# Side-chain replacements in a nanobody against a bacterial DUF1330 domain-containing protein

The target is a bacterial DUF1330 domain-containing protein: MKAYVIGLIDVQDPDAYVKYAQNAPVTIAQYGGRYVIRNGAKHELEGPPPGERWVVLEFPSVEQAKRWFDSEEYQAIRPIRTNASTGKLFIIEGYDPPAA

The starting nanobody, numbered sequentially along its chain, is: QVQLQESGGGLVQPGGSLRLSCAASGFTSSNAIMSWVRQAPGEGREWVSSIDVDSGTTYYADSVKGRFTIARDNVKNTLYLLMDSLKSDDTAVYYCARFDLGPNFRISWGQGTQVTVSS

This is the structural model for those sequences.
Amino acid sequence: MKAYVIGLIDVQDPDAYVKYAQNAPVTIAQYGGRYVIRNGAKHELEGPPPGERWVVLEFPSVEQAKRWFDSEEYQAIRPIRTNASTGKLFIIEGYDPPAA
Amino acid sequence: QVQLQESGGGLVQPGGSLRLSCAASGFTSSNAIMSWVRQAPGEGREWVSSIDVDSGTTYYADSVKGRFTIARDNVKNTLYLLMDSLKSDDTAVYYCARFDLGPNFRISWGQGTQVTVSS
């Protein structure tokens, strides 16, 4: 069952954040993840969308997403993000619809 | 090729101070993060502090802010951790780590130095 790491990020120091953003992809790929949303443009359907930077990562499983987040590789750059921004990261399980 | 050697650990009373050192060699780039990471008996590794080698920007875990200071001597390529107001909870093996950033991301670890804060 695929898992998705959702990042809702308010960047206060964009110049500092760039170093995190440049190095996060290699840590994600090392654990089998990939970006599926990376600060994509928001299009209003019903009410104004949230203002935060949105990031969605896809991993093969919740376990693999947790291994990435807790990894020495990711934890080395995590302080750059937390010093340059505020926000939330959490995992949402994917949905595999039943076969027809 | 990267070699890291910690020193400066020892036995200290609560409220005391220590300075840890980490001599570094064998690296080829300044695009790196250097860190102190500690491990108490029976626990996982806990990040303590980091410094960005290029910018000099420092980062601290909440548990050590205001008590610990990370610094680096660019000429000697030595990383320091000045630890003040030590508590029994600070007892751990302290590791120096170097994270070489960019496409060839690599982690190098030292052997660790023991810090013991007597109760």

All structures and binding effects described here are computed rather than measured.

## Asn31Asp + Tyr59Phe + Gly102Gln

In the presence of Asn31Asp + Tyr59Phe + Gly102Gln, predicted binding is greatly diminished relative to the template, the best design so far, here the starting nanobody. In the template, Tyr59 of CDR2 rests against target Pro79, Ile80 and Asn83, Gly102 of CDR3 makes a backbone hydrogen bond to target Asn23, and Asn31 of CDR1 grazes target Lys19. The variant cannot be placed reliably on the target, so the effects of the added charge, lost hydroxyl and larger loop residue remain unresolved.

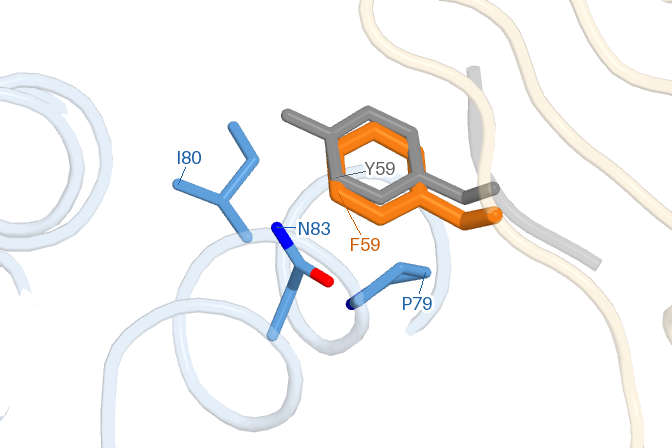
Binder Tyr59Phe, with the old side chain in gray and the new in orange, beside target Pro79, Ile80 and Asn83 in blue. Throughout, dashed lines are the polar contacts of just the one model drawn; the text follows the consensus of the predictions, so the two can differ.

## Asp52Tyr + Tyr59Phe + Gly102Ala

The Asp52Tyr + Tyr59Phe + Gly102Ala combination severely compromises predicted affinity. Template Asp52, in CDR2, forms a salt bridge with target Lys19, which neutral tyrosine cannot do. Alanine may also restrict a backbone conformation open to glycine, but no dependable complex emerges to check either idea.

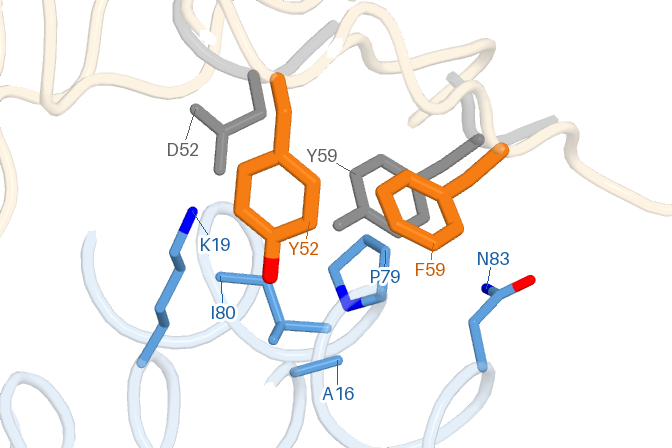
Binder Tyr59Phe + Asp52Tyr with target Ala16, Lys19, Pro79, Ile80 and Asn83.

## Asn31Asp + Tyr59His + Gly102Lys

With Asn31Asp + Tyr59His + Gly102Lys, the binder's modelled hold loosens sharply, and its position becomes uncertain. Histidine offers less nonpolar surface than tyrosine to target Pro79 and Ile80, while lysine puts a long, charged chain where the loop approaches target Asn23. Either could contribute.

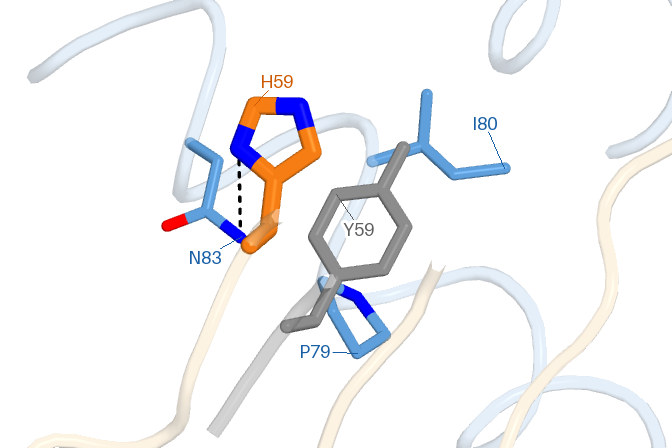
Binder Tyr59His with target Pro79, Ile80 and Asn83.

## Ala32Ser + Asp52Arg + Ile107Phe

Ala32Ser + Asp52Arg + Ile107Phe seems to hurt computed binding badly. No reliable complex results, so only the old contacts offer clues. Arginine reverses the charge facing target Lys19, and phenylalanine adds bulk where binder Ile107 lies against target Glu72 and Glu73. Binder Ala32 has no persistent contact to lose.

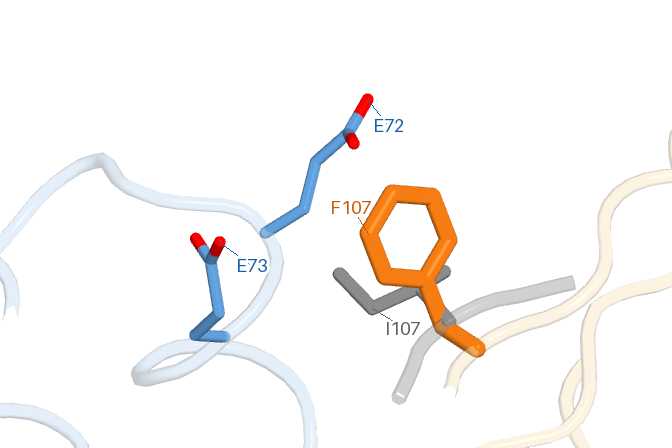
Binder Ile107Phe, superimposed on the template's pose, with target Glu72 and Glu73.

## Asp52Glu + Tyr59Trp + Phe105His

If Asp52Glu + Tyr59Trp + Phe105His is tested, it is expected to come out far behind the template. Binder position 52 keeps its charge but lengthens, and position 59 stays aromatic but widens. Histidine makes CDR3 more polar where Phe105 meets target Val26 and Glu73. Although each change looks conservative, together they leave no convincing binding arrangement.

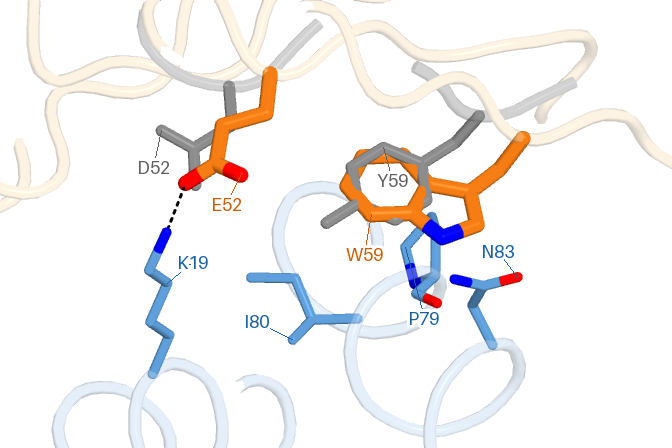
Binder Tyr59Trp + Asp52Glu with target Lys19, Pro79, Ile80 and Asn83.

## Pro103Asp + Arg106Pro + Ile107Ser

In the presence of Pro103Asp + Arg106Pro + Ile107Ser, predicted binding is enhanced. These CDR3 residues do little directly: Asp103 brushes target Val26 where proline had no lasting contact, position 106 stays unengaged, and Ser107 gives up isoleucine's packing against target Glu72 and Glu73.

Elsewhere, binder Asn104 gains a backbone hydrogen bond to target Gln30, and binder Phe105 reaches target Ile77. Salt bridges from binder Arg45 to target Glu72 and from binder Asp54 to target Lys19 disappear. Moving the proline may reshape the loop to present its neighbours better, although no replacement is isolated. This variant becomes the template.

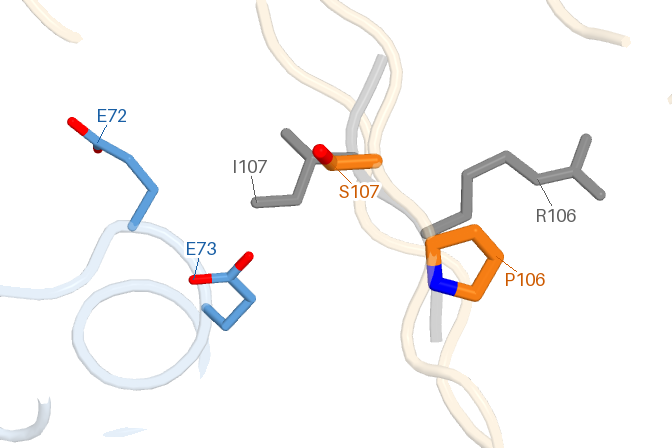
Binder Ile107Ser + Arg106Pro with target Glu72 and Glu73.

## Phe99Arg + Asp100Glu + Ser107Phe

The Phe99Arg + Asp100Glu + Ser107Phe combination strongly compromises predicted affinity. Of these CDR3 residues, only Phe99 steadily engages the target, at Glu72 and Ala76. Arginine might seem a natural partner for that glutamate, yet the variant finds no trustworthy placement. A long, charged chain may fit poorly against target Ala76, or a ring at binder position 107 may crowd the loop.

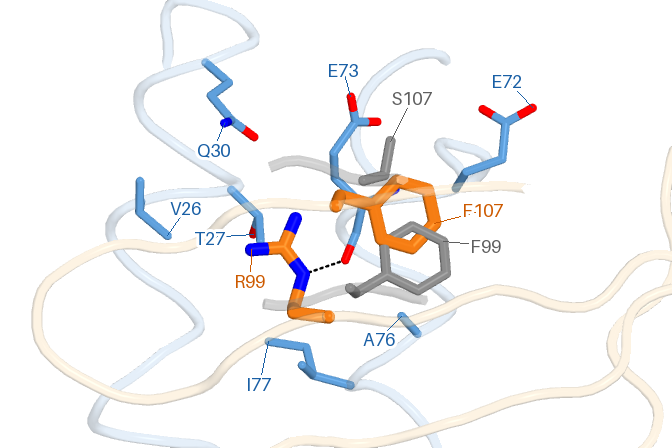
Binder Phe99Arg + Ser107Phe with target residues including Glu72, Glu73, Ala76 and Ile77.

## Thr58Ser + Tyr59Asn + Phe105Trp

With Thr58Ser + Tyr59Asn + Phe105Trp, the modelled hold on the target loosens greatly. Asparagine removes the ring that covers target Pro79 and Ile80. Tryptophan may be too large for the site that binder Phe105 occupies among target Val26, Thr27, Glu73 and Ile77. Binder Thr58 has no regular contact, and the new contacts are too uncertain to interpret.

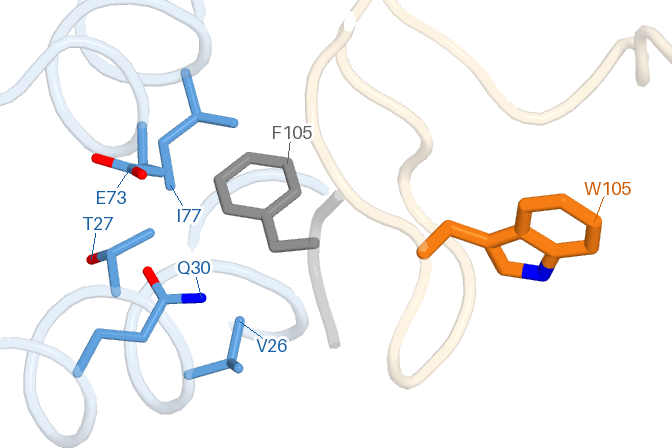
Binder Phe105Trp, superimposed on the template's pose, with target Val26, Thr27, Gln30, Glu73 and Ile77.

## Asp54Ser + Leu101Phe + Gly102Ser

Asp54Ser + Leu101Phe + Gly102Ser seems very damaging to computed binding. Template Leu101 lies against target Lys19 and Asn23, next to the backbone hydrogen bond of binder Gly102. Enlarging both residues could obstruct this close approach, while Ser54 removes a negative charge near target Lys19. Without a credible complex, these remain inferences.

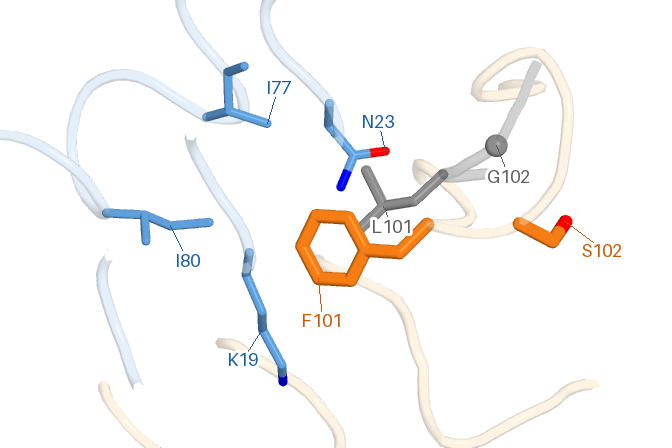
Binder Leu101Phe + Gly102Ser with target Lys19, Asn23, Ile77 and Ile80.

## Asp103Phe + Asn104Val + Phe105Ser

If Asp103Phe + Asn104Val + Phe105Ser is tested, it is predicted to fall behind the template. Binder Ser105 loses phenylalanine's packing against target Val26, Thr27, Glu73 and Ile77. Binder Val104 only skims target Val26 and Gln30, without the earlier backbone hydrogen bond. The new Phe103 finds no stable partner, suggesting that a ring elsewhere in the loop cannot stand in for the one at 105.

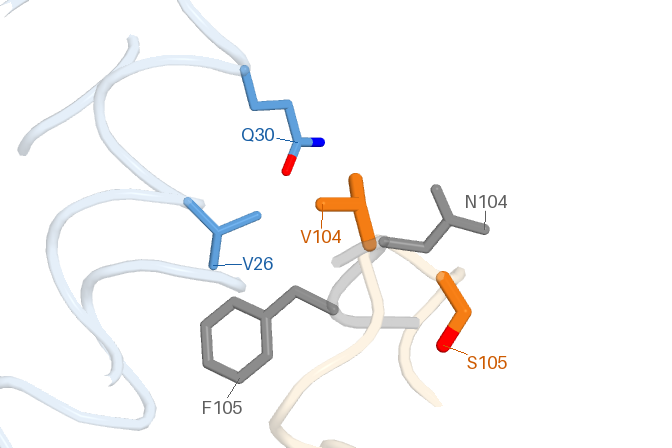
Binder Phe105Ser + Asn104Val with target Val26 and Gln30, the template superimposed on the variant's pose.

## Tyr59Val + Leu101Glu + Asn104Pro

In the presence of Tyr59Val + Leu101Glu + Asn104Pro, predicted binding is much diminished, and the complex is poorly defined. Valine probably cannot span target Pro79, Ile80 and Asn83 as tyrosine does. Glutamate puts charge in place of leucine's nonpolar surface beside target Lys19 and Asn23, and proline constrains the backbone that bonds to target Gln30.

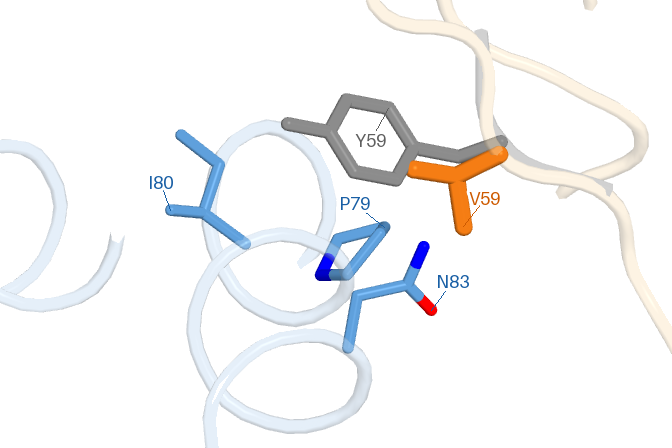
Binder Tyr59Val, superimposed on the template's pose, with target Pro79, Ile80 and Asn83.

## Ile33Leu + Asp54Ser + Phe99Leu

The Ile33Leu + Asp54Ser + Phe99Leu combination heavily compromises computed affinity. Template Ile33, in CDR1, lightly touches target Ala76 and Ile80, and template Asp54 just reaches target Lys19. Leucine at 99 remains hydrophobic where phenylalanine meets target Glu72 and Ala76. The variant has no reliable placement, and the old contacts do not explain so large a loss.

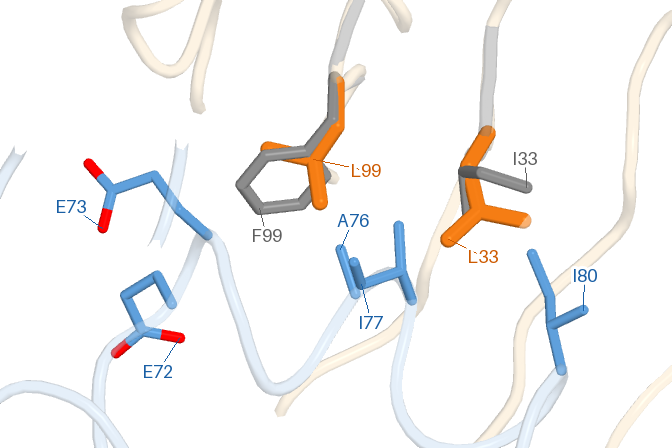
Binder Phe99Leu + Ile33Leu, superimposed on the template's pose, with target Glu72, Glu73, Ala76, Ile77 and Ile80.

## Asn31Ser + Phe99Trp + Leu101Phe

With Asn31Ser + Phe99Trp + Leu101Phe, the binder's predicted hold becomes far looser. Serine shortens a residue at the fringe of target Lys19, while the other replacements enlarge side chains already resting against target Ala76 and Asn23. Crowding is plausible, though no well-defined complex confirms it.

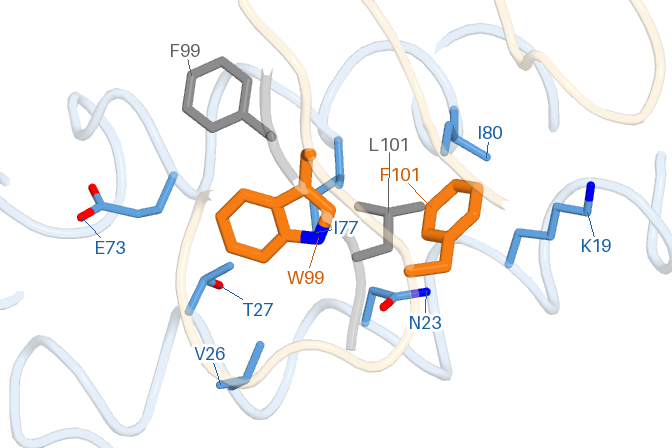
Binder Phe99Trp + Leu101Phe with target residues including Lys19, Asn23, Glu73, Ile77 and Ile80.

## Asp54Glu + Phe99Val + Asp100Glu

Asp54Glu + Phe99Val + Asp100Glu seems to help computed binding greatly. Binder Glu54, one methylene longer than aspartate, turns a glancing contact with target Lys19 into a salt bridge. Binder Val99 keeps the packing against target Ala76 but leaves target Glu72, which now accepts hydrogen bonds from binder Ser107 and Trp109. Binder position 100 still has no lasting contact.

Binder Asn31 also gains a hydrogen bond to target Lys19, whereas binder Gly102 loses its bond to target Asn23 and binder Phe105 leaves target Ile77. The longer acid may reach the lysine better, and compact valine may make room for polar partners around target Glu72, but the contributions cannot be separated. This variant becomes the template.

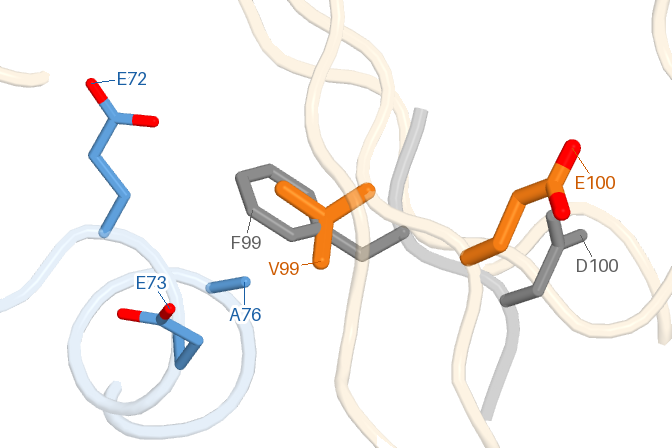
Binder Phe99Val + Asp100Glu with target Glu72, Glu73 and Ala76.

## Asp103Tyr + Asn104Gln + Phe105Thr

If Asp103Tyr + Asn104Gln + Phe105Thr is tested, it is expected to trail far behind the template. Binder positions 103 and 104 make only marginal contacts before and after. Binder Thr105 retains packing against target Glu73 and hydrogen-bonds to target Gln30, but loses the ring's coverage of target Asn23, Val26 and Thr27. Binder Val99 gains contact with target Glu73, and binder Gly102 recovers its bond to target Asn23. These additions apparently cannot repay the lost aromatic packing.

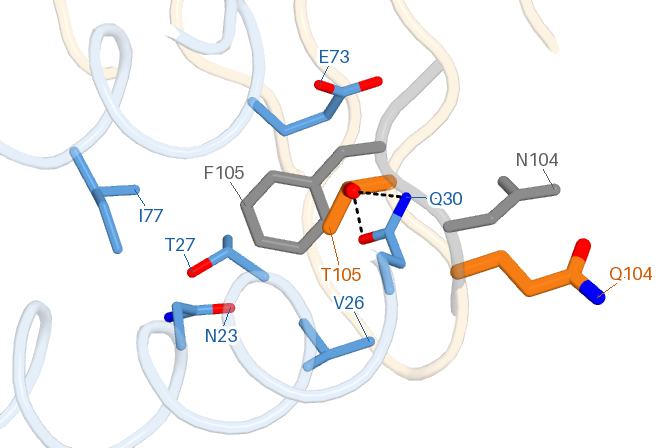
Binder Phe105Thr + Asn104Gln with target Asn23, Val26, Thr27, Gln30, Glu73 and Ile77.

## Asn31Ser + Glu54Ser + Asp103Glu

In the presence of Asn31Ser + Glu54Ser + Asp103Glu, predicted binding is sharply diminished. The serines replace a hydrogen-bond partner and a salt-bridge partner of target Lys19, whereas binder Asp103 merely grazes target Val26. Disruption around the lysine is the likelier cause, although the variant cannot be positioned with confidence. The template stands.

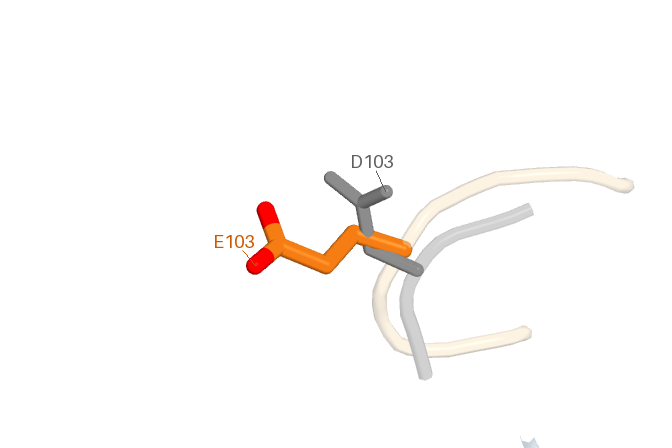
Binder Asp103Glu, superimposed on the template's pose, with no target residue near enough to be drawn.

## The resulting design

The best design carries Pro103Asp + Arg106Pro + Ile107Ser together with Asp54Glu + Phe99Val + Asp100Glu. It is predicted to bind far better than the starting nanobody, through a confidently modelled interface.

Its sequence is: QVQLQESGGGLVQPGGSLRLSCAASGFTSSNAIMSWVRQAPGEGREWVSSIDVESGTTYYADSVKGRFTIARDNVKNTLYLLMDSLKSDDTAVYYCARVELGDNFPSSWGQGTQVTVSS

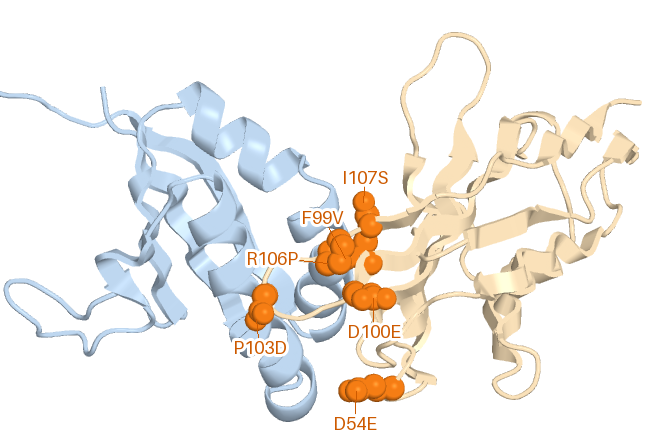
The whole final complex, with the target in pale blue, the binder in pale orange and side chains that differ from the start as orange spheres.

## What this target wants from a binder

On this helical surface, the predictions favor polar partners for target Lys19 and Glu72. The lysine takes salt bridges from binder Asp52 and Glu54 and a hydrogen bond from binder Asn31. The glutamate takes hydrogen bonds from binder Ser107 and framework Trp109.

They also favor closely sized packing residues. Binder Tyr59 covers target Pro79, Ile80 and Asn83, with framework Trp47 also against the proline. Binder Phe105 covers target Asn23, Val26, Thr27 and Glu73. Compact binder Val99 suits target Ala76, and binder Leu101 suits target Asn23, within a loop that keeps Gly102 and carries Pro106.

The predictions disfavor variants that replace binder Asp52, Tyr59, Leu101, Gly102 or Phe105, even conservatively, as well as those with serine at 54, phenylalanine at 107, or arginine, leucine or tryptophan at 99. Because every replacement comes in combination with others, these are patterns across variants, and any single change might be tolerated alone.